Mutating an antibody Fv against sulfur carrier protein ThiS

The target is sulfur carrier protein ThiS from the PVC group: MTRKGMDEMKLTVNGEEHDHQGDGSIDALLEELGAKKEHTALMLNGTVIPSEDWNATTLKENDEIEMLVFVGGG

The starting Fv, with its heavy (HC) and light (LC) chains each numbered sequentially: VH: QVQLVQSGAEVKKPGSSVKVSCKASGYTFTDSDIHWVRQAPGQGLEWMGIIDASDGEAYYNQRFKGRVTITADESTSTAYMELSSLRSEDTAVYYCARFDYETLSLDYWGQGTLVTVSS VL: DIVMTQTPLSLSVTPGQPASISCRSSQSIPKIVGMILLHWYLQKPGQSPQLLIYKASNRFSGVPDRFSGSGSGTDFTLKISRVEAEDVGVYYCMQTISTPYTFGQGTKLEIK

Computed backbone of the complex, before any changes:
């Protein structure tokens, strides 16, 4: 049972495993990665998600994310 | 009709500083970043750093860190690059350029500012 | 740093003939988020650089269709199908995948 007191969600980000600690929003993921929304391009499971659609997007266990952060990416 | 207009040529002595301005027009200044690139006489292009016009954060090529300060003034749509402790090797044309988030490249460039450092 | 190496460093072309310029990166420039962040610029004599090709293969606004870009991984090519007098200058490739952003050393195109 993944509800062992944790809200972790396993994602793949740029081909590497990432244990997401947030609420499954793209905003929370970006905060975890230190990425600015306005400097990030994102593709979810092979589909580019424009930034205006991020608020309608909820990440799920084992989602595959490609992202590119321009300028000072952490 | 995006346009970047730079301040005029400068002649400087070693050890001094120079500040080059870059005034943007024809677009919303805070929607893009301004990059600085230099070109020594007869040489190629060298990326120096960037200012994010929306929040004023700057990022630098490490080889210039400590000597370069890049700033922006949103109210005048103007970016600035200041290079301190000038050496003769800093003689170059200094360009500002707009980083566009659709092309993800430097799509429009200023006319360049020649900075000559001589003793 | 990603080193961009251009070949040739200089070429002389009869008007109307094709030209081809190679750019090789020291590290793979992946296709990420559907994009290959490799760009081409032309610096005409006495002018600032101007964008020709962005994201490996896209012509910038106003660029004639005789210019084309291709490539992936570490190998990229700019082609001019029929060289014209206004094409004279120095061509640079540039990567924007990783800071510091880097340019190739340039390829000078001349008319003979």
């Amino acid at each position: 049972m993944t509800r062992k007191g944790m809200d972790e969600m396993k994602l793949t980000v740029n081909g590497e495993e990432h244990d997401h600690q947030g609420d499954g929003s793209i905003d929370a993921l970006l905060e975890e990665l230190g990425a600015k929304k306005e400097h990030t391009a994102l593709m979810l499971n092979g589909t580019v998600i424009p930034s205006e659609d991020w608020n309608a997007t909820t990440l799920k266990e084992n989602d595959e994310i490609e992202m590119l952060v321009f300028v000072g990416g952490g | 009709q995006v346009q970047l207009v730079q301040s005029g040529a400068e002649v400087k002595k070693p050890g001094s500083s120079v500040k080059v301005s870059c005034k943007a027009s024809g677009y919303t200044f805070t929607d893009s970043d301004i990059h600085w690139v230099r070109q020594a006489p007869g040489q190629g292009l060298e990326w120096m750093g960037i200012i994010d016009a929306s929040d004023g954060e700057a990022y630098y090529n490490q080889r210039f860190k400590g000597r370069v300060t890049i700033t922006a003034d949103e109210s005048t749509s103007t970016a600035y690059m200041e290079l301190s402790s000038l050496r003769s090797e800093d003689t170059a044309v200094y360009y500002c350029a707009r980083f566009d988030y659709e092309t993800l490249s430097l799509d429009y460039w200023g006319q360049g500012t020649l900075v000559t450092v001589s003793s | 740093d990603i080193v961009m190496t251009q070949t040739p460093l200089s070429l002389s072309v009869t008007p109307g003939q094709p030209a081809s310029i190679s750019c090789r990166s020291s590290q793979s420039i992946p296709k990420i988020v559907g994009m290959i962040l490799l760009h081409w610029y032309l610096q005409k004599p006495g002018q600032s650089p101007q964008l020709l090709i962005y994201k490996a293969s896209n012509r910038f606004s106003g660029v004639p269709d005789r210019f084309s870009g291709s490539g992936s991984g570490t190998d990229f090519t700019l082609k001019i199908s029929r060289v014209e007098a206004e094409d004279v200058g120095v061509y640079y490739c540039m990567q924007t995948i990783s800071t510091p952003y880097t340019f190739g050393q340039g390829t000078k195109l001349e008319i003979k």

All structures here, and all verdicts on whether binding improves, declines or holds, are computed rather than measured.

Design 1. HC L104F + LC V33L is predicted to bind worse than the starting Fv. Originally, HC L104 rests on target F70, while LC V33 nestles among target A41, L42, E66 and M67 and makes a backbone hydrogen bond to E66. The variant cannot be placed reliably, so crowding by the larger side chains is only a guess.

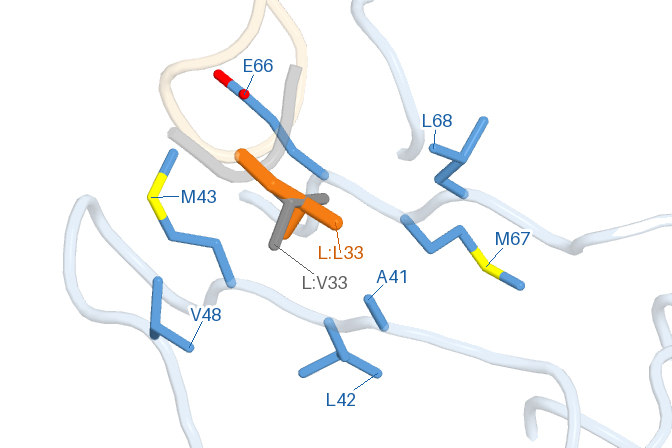
LC V33L near target A41, L42, E66 and M67, with the old side chain gray, the new one orange and target residues blue. These views use one predicted model apiece and draw its polar contacts as dashes; the text goes by what most predictions agree on, which may be fewer bonds.

Design 2. LC M35R + LC Y101F is expected to reduce affinity. LC M35 only grazes target A41 and L68, as LC Y101 does target V71. No dependable complex emerges, though a charge beside that nonpolar patch could be costly.

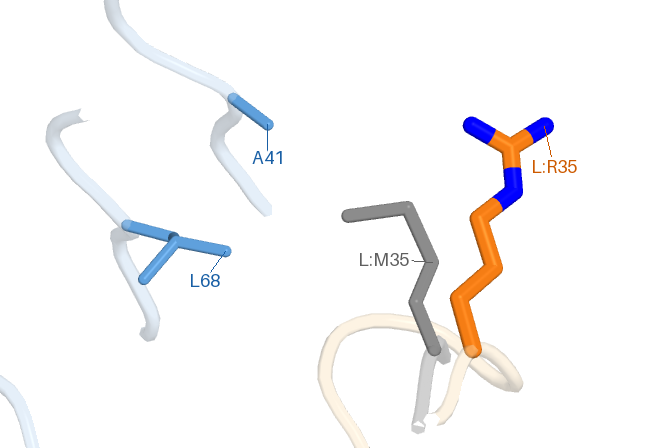
LC M35R, overlaid on the earlier pose, beside target A41 and L68.

Design 3. With LC I32K + LC V33H + LC I97V, the Fv is expected to be a weaker binder. The original aliphatic residues all lie along target strand E66 to L68. Lysine and histidine add polarity there, and valine shortens the reach toward target L68, but the new geometry is uncertain and no single mutation can be blamed.

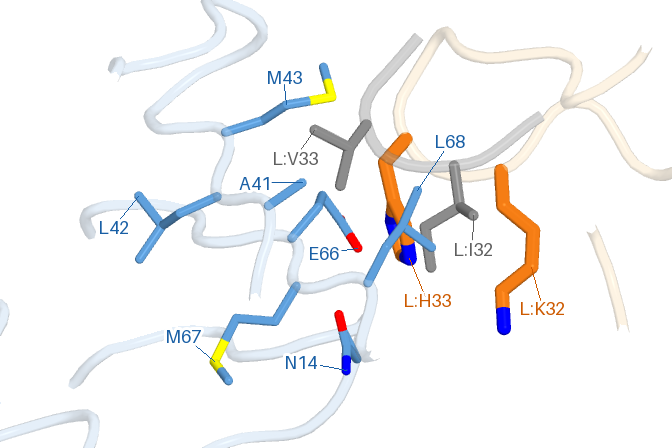
LC V33H and LC I32K with target A41, L42, E66, M67 and L68.

Design 4. LC V33L alone is predicted to bind worse. Valine's close fit against target A41, L42, E66 and M67 gives way to an unresolved binding mode. Since leucine is also hydrophobic, the likely problem is its extra length or different branching.

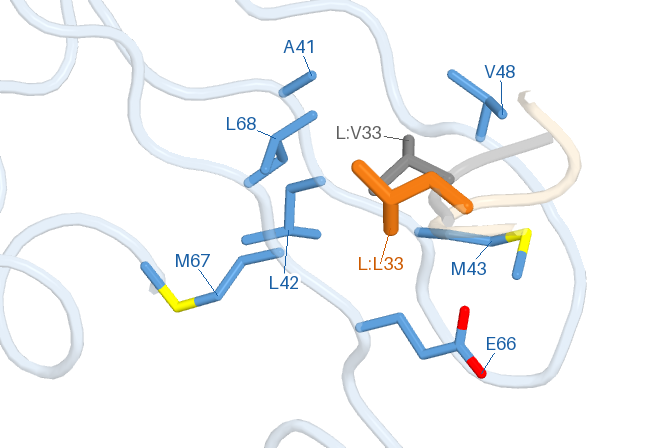
LC V33L among target A41, L42, M43, V48 and M67.

Design 5. HC Y59W + HC L104Y + LC M35V leaves predicted binding about the same, so the starting Fv remains the running best. HC W59 covers target V71 and G72 as tyrosine did, and HC Y104 reaches target A41 as well as F70. LC V35 makes no lasting contact and LC I97 slips off target L68, so gains and losses may cancel.

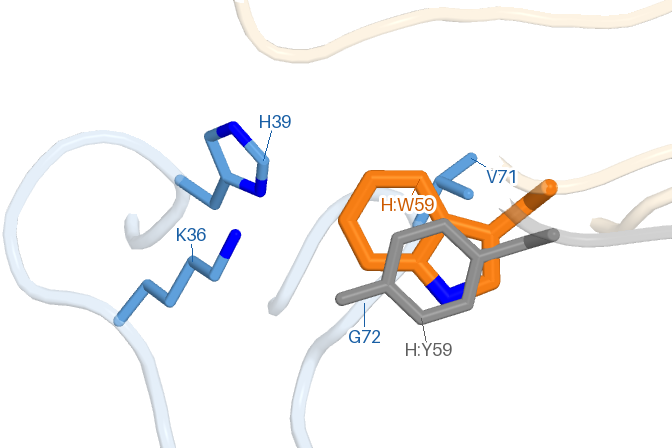
HC Y59W with target K36, H39, V71 and G72.

Design 6. LC G34R is expected to enhance affinity and becomes the running best. Glycine merely brushes target M43, whereas arginine lies against target M43 and V48 and hydrogen bonds to the G46 backbone. Its long aliphatic stem and polar tip probably suit this mix of greasy side chains and exposed backbone. Elsewhere, HC D33 bonds to the target G73 backbone and LC V33 reaches target V48, while LC I97 loosens from target L68.

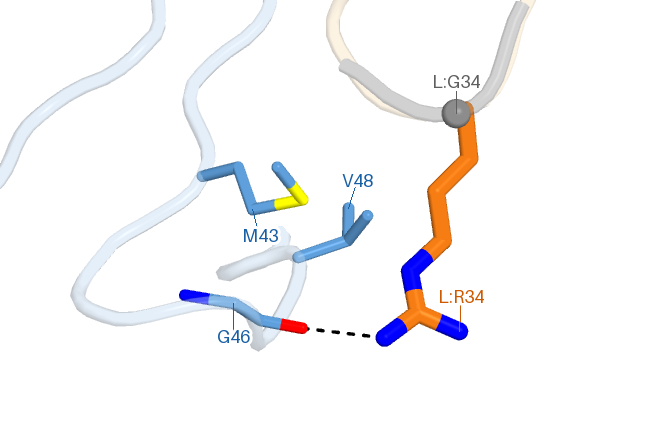
LC G34R beside target M43, G46 and V48.

Design 7. Adding LC I97Y makes no appreciable difference to predicted affinity, and it is not kept. Tyrosine leans on target L68, which isoleucine now hardly reaches. Meanwhile HC Y101 trades target G73 and G74 for H39, so the contacts rearrange without evident benefit.

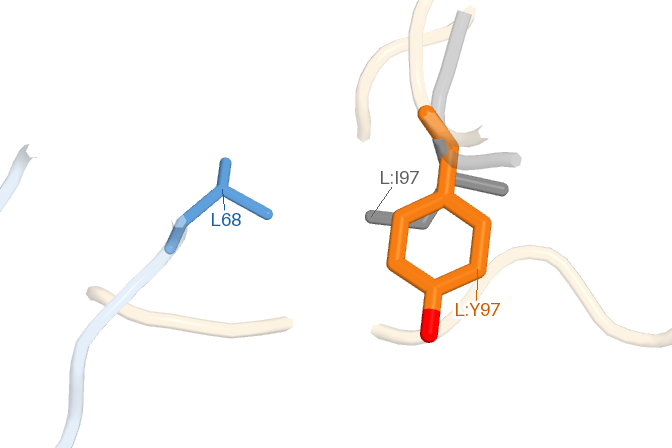
LC I97Y next to target L68.

Design 8. LC I32N is predicted to bind far worse. In the running best, this isoleucine sits against target E66 and L68; with asparagine, no trustworthy placement is found. A small polar amide presumably cannot replace the hydrophobic cover over that strand.

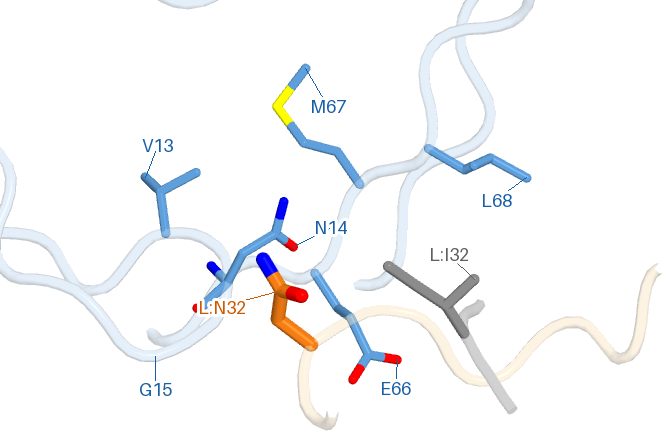
LC I32N, overlaid on the earlier pose, near target N14, E66 and L68.

Design 9. HC I50V + HC S54D + LC R34Y is expected to be a much weaker binder. The mutations disturb three contacts at once: HC I50 with target V71, HC S54 with target G74, and LC R34 with target M43, G46 and V48. Without a credible model of the variant, the cause stays open.

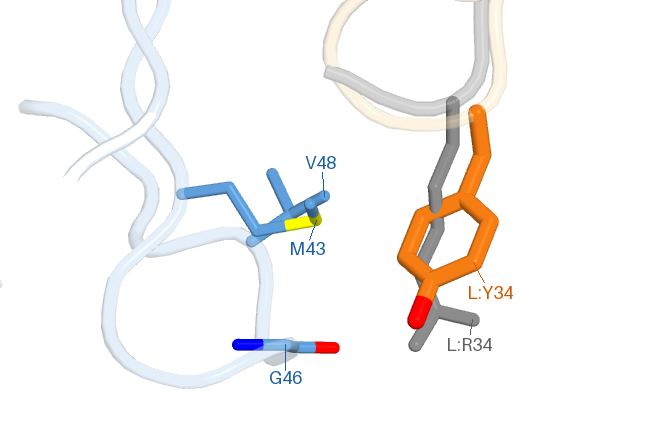
LC R34Y, overlaid on the earlier pose, with target M43, G46 and V48.

Design 10. LC Y101G is inferior by the score. The tyrosine only skims target V71, yet with glycine that contact fades and the Fv shifts. HC D52 and HC Y101 move from target G73 to H39, and HC D33 loses its bond to target G73. The ring may therefore help hold the binding loops in place.

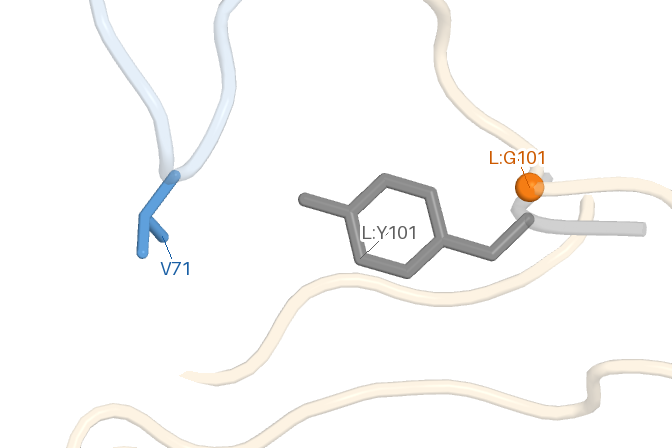
LC Y101G beside target V71.

Design 11. LC V33F is expected to reduce affinity sharply. Valine is enclosed by target A41, L42, V48, E66 and M67, and the phenylalanine variant finds no convincing fit. Together with the leucine and histidine results, this suggests a site with little spare room.

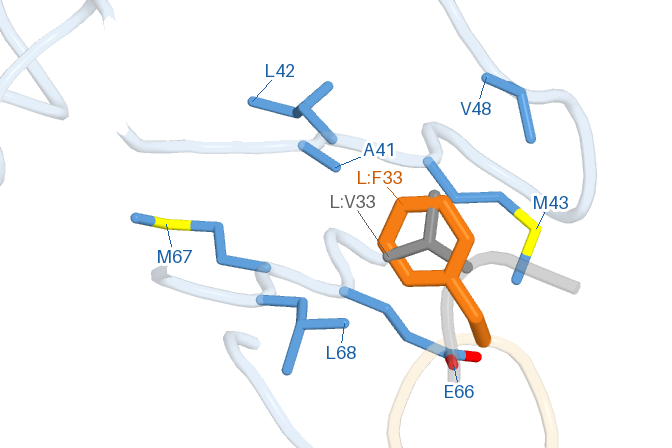
LC V33F among target A41, L42, V48, E66 and M67.

Design 12. The pair HC D33N + HC S54D is predicted to bind much worse. Beforehand, HC D33 bonds to the target G73 backbone and HC S54 touches target G74; afterward, the arrangement is unclear. An aspartate near the target's C-terminal carboxylate might be repelled, which also fits design 9, but HC S54D is never tested alone.

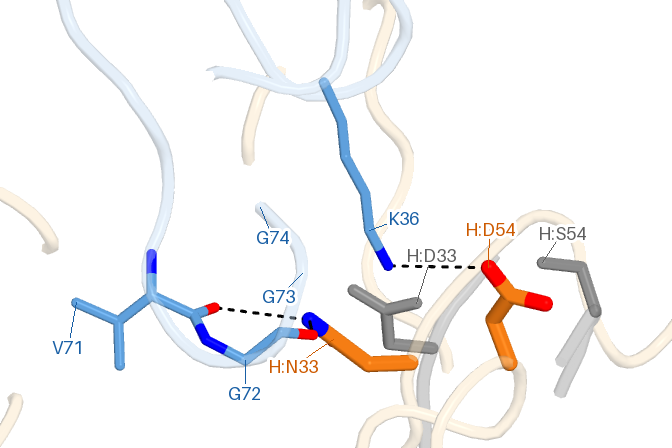
HC D33N and HC S54D with target K36 and V71 through G74.

Design 13. HC Y101M + HC L104T + LC T99A is expected to be a much stronger binder, and all three mutations carry forward. HC Y101 had contacted target F70 and bonded to the G73 and G74 backbone, whereas methionine settles against target H39 and F70. HC D33 and HC D52 also switch from target G73 to H39. The smaller HC T104 and LC A99 retain target F70 and V71, respectively. Gripping the folded body may be worth more than pinning a flexible glycine tail, though the credit cannot be divided.

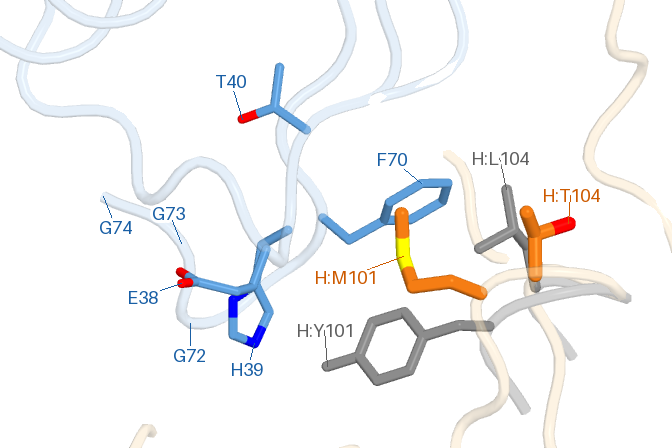
HC Y101M and HC L104T with target H39, F70, G73 and G74.

Design 14. HC F99W + HC D100S is predicted to bind better and takes over as the running best. Tryptophan meets target F70 as phenylalanine did, perhaps with more surface from its broader ring. Neither residue at HC 100 steadily touches the target, so any contribution there is probably indirect. The gain belongs to the pair.

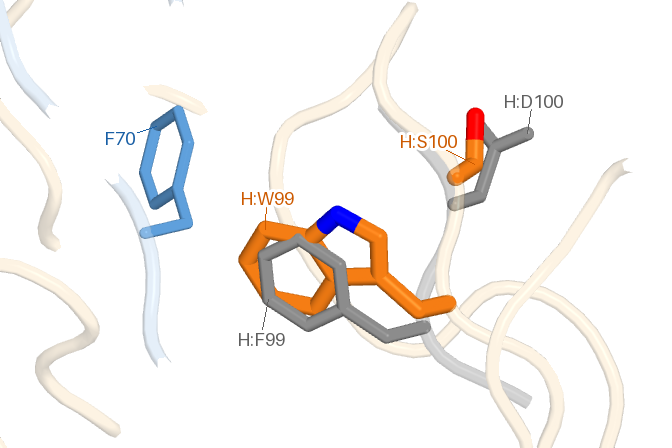
HC F99W and HC D100S with target F70.

Design 15. HC M101Y + LC R34Y is far inferior by the score. HC Y101 keeps target H39 and F70 and adds a hydrogen bond to H39, while LC Y34 reproduces arginine's contacts with target M43, G46 and V48. LC V33 loses target M43, but the contacts do not explain so large a drop.

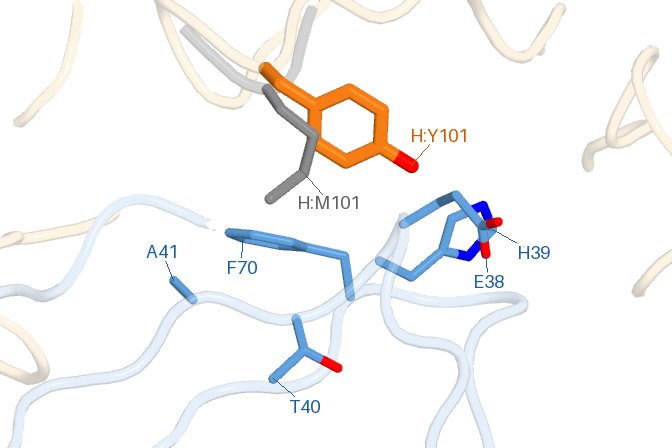
HC M101Y near target E38, H39 and F70.

Design 16. HC W99F + LC K31E + LC I32H is expected to reduce affinity greatly. HC F99 still meets target F70, and LC H32 keeps target E66 and L68, even adding a hydrogen bond to E66. However, LC V33 loses its backbone bond to target E66, as HC Y59 does to target G72. Replacing the lysine near target E66 with glutamate may also introduce repulsion.

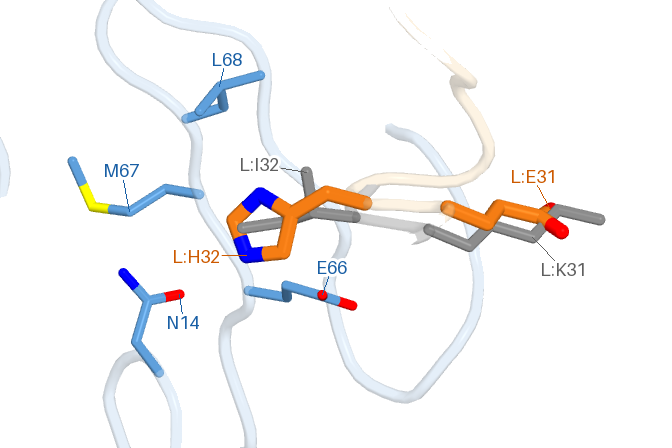
LC I32H and LC K31E with target N14, E66, M67 and L68.

Design 17. With HC D52Q + HC T104I + LC K31R, the Fv is predicted to bind far worse. HC Q52 gives up aspartate's salt bridge to target K36 for hydrogen bonds to target H39 and the G73 backbone, and HC D55 loses its own bridge. HC I104 and LC R31 keep their predecessors' contacts, making lost charge pairing the likeliest explanation, though it is not isolated.

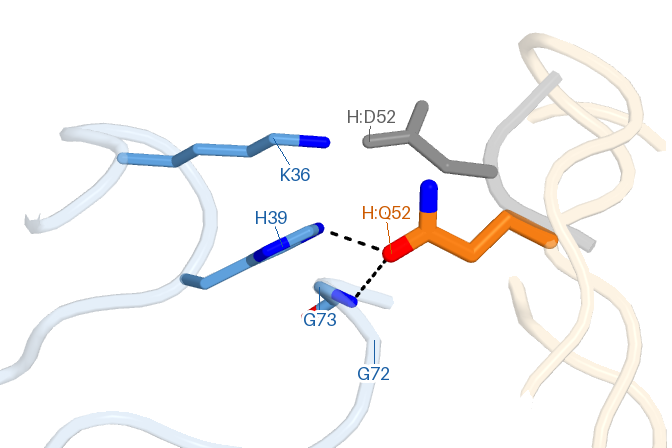
HC D52Q with target K36, H39, G72 and G73.

The best overall is design 14, which is predicted to bind far better than the start and has a confidently modelled interface. It carries HC F99W + HC D100S + HC Y101M + HC L104T + LC G34R + LC T99A.

Its sequence: VH: QVQLVQSGAEVKKPGSSVKVSCKASGYTFTDSDIHWVRQAPGQGLEWMGIIDASDGEAYYNQRFKGRVTITADESTSTAYMELSSLRSEDTAVYYCARWSMETTSLDYWGQGTLVTVSS VL: DIVMTQTPLSLSVTPGQPASISCRSSQSIPKIVRMILLHWYLQKPGQSPQLLIYKASNRFSGVPDRFSGSGSGTDFTLKISRVEAEDVGVYYCMQTISAPYTFGQGTKLEIK

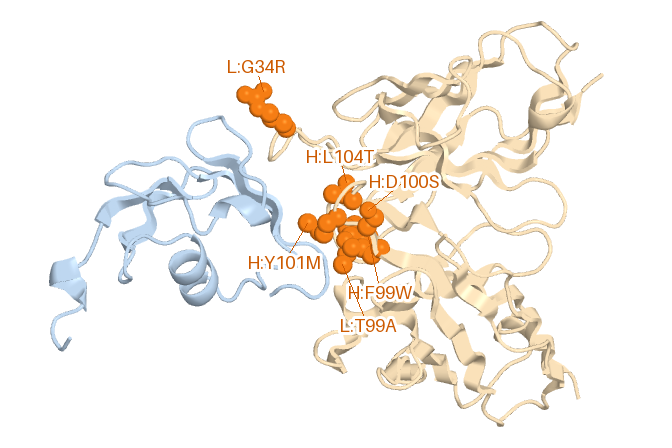
The final complex, with the target pale blue, the binder pale orange and side chains that differ from the start as orange spheres.

Against the ThiS strands, the predictions favor a closely fitted CDR-L1: hydrophobic isoleucine at LC 32 over target E66 and L68, compact valine at LC 33 with its backbone bond to target E66, and arginine at LC 34 across target M43, G46 and V48. Around target F70, they favor tryptophan at HC 99, flexible methionine at HC 101 and small threonine at HC 104, each introduced alongside other mutations. Acidic HC D52, D55 and E57 pair with target K36, HC D33 bonds to target H39, and LC Y101 holds target V71.

The predictions disfavor extra bulk at LC 33, polar residues at LC 32 and removal of the ring at LC 101. Less certainly, because they appear only in combinations, they also argue against tyrosine at LC 34, aspartate at HC 54, and neutralizing HC D33 or HC D52.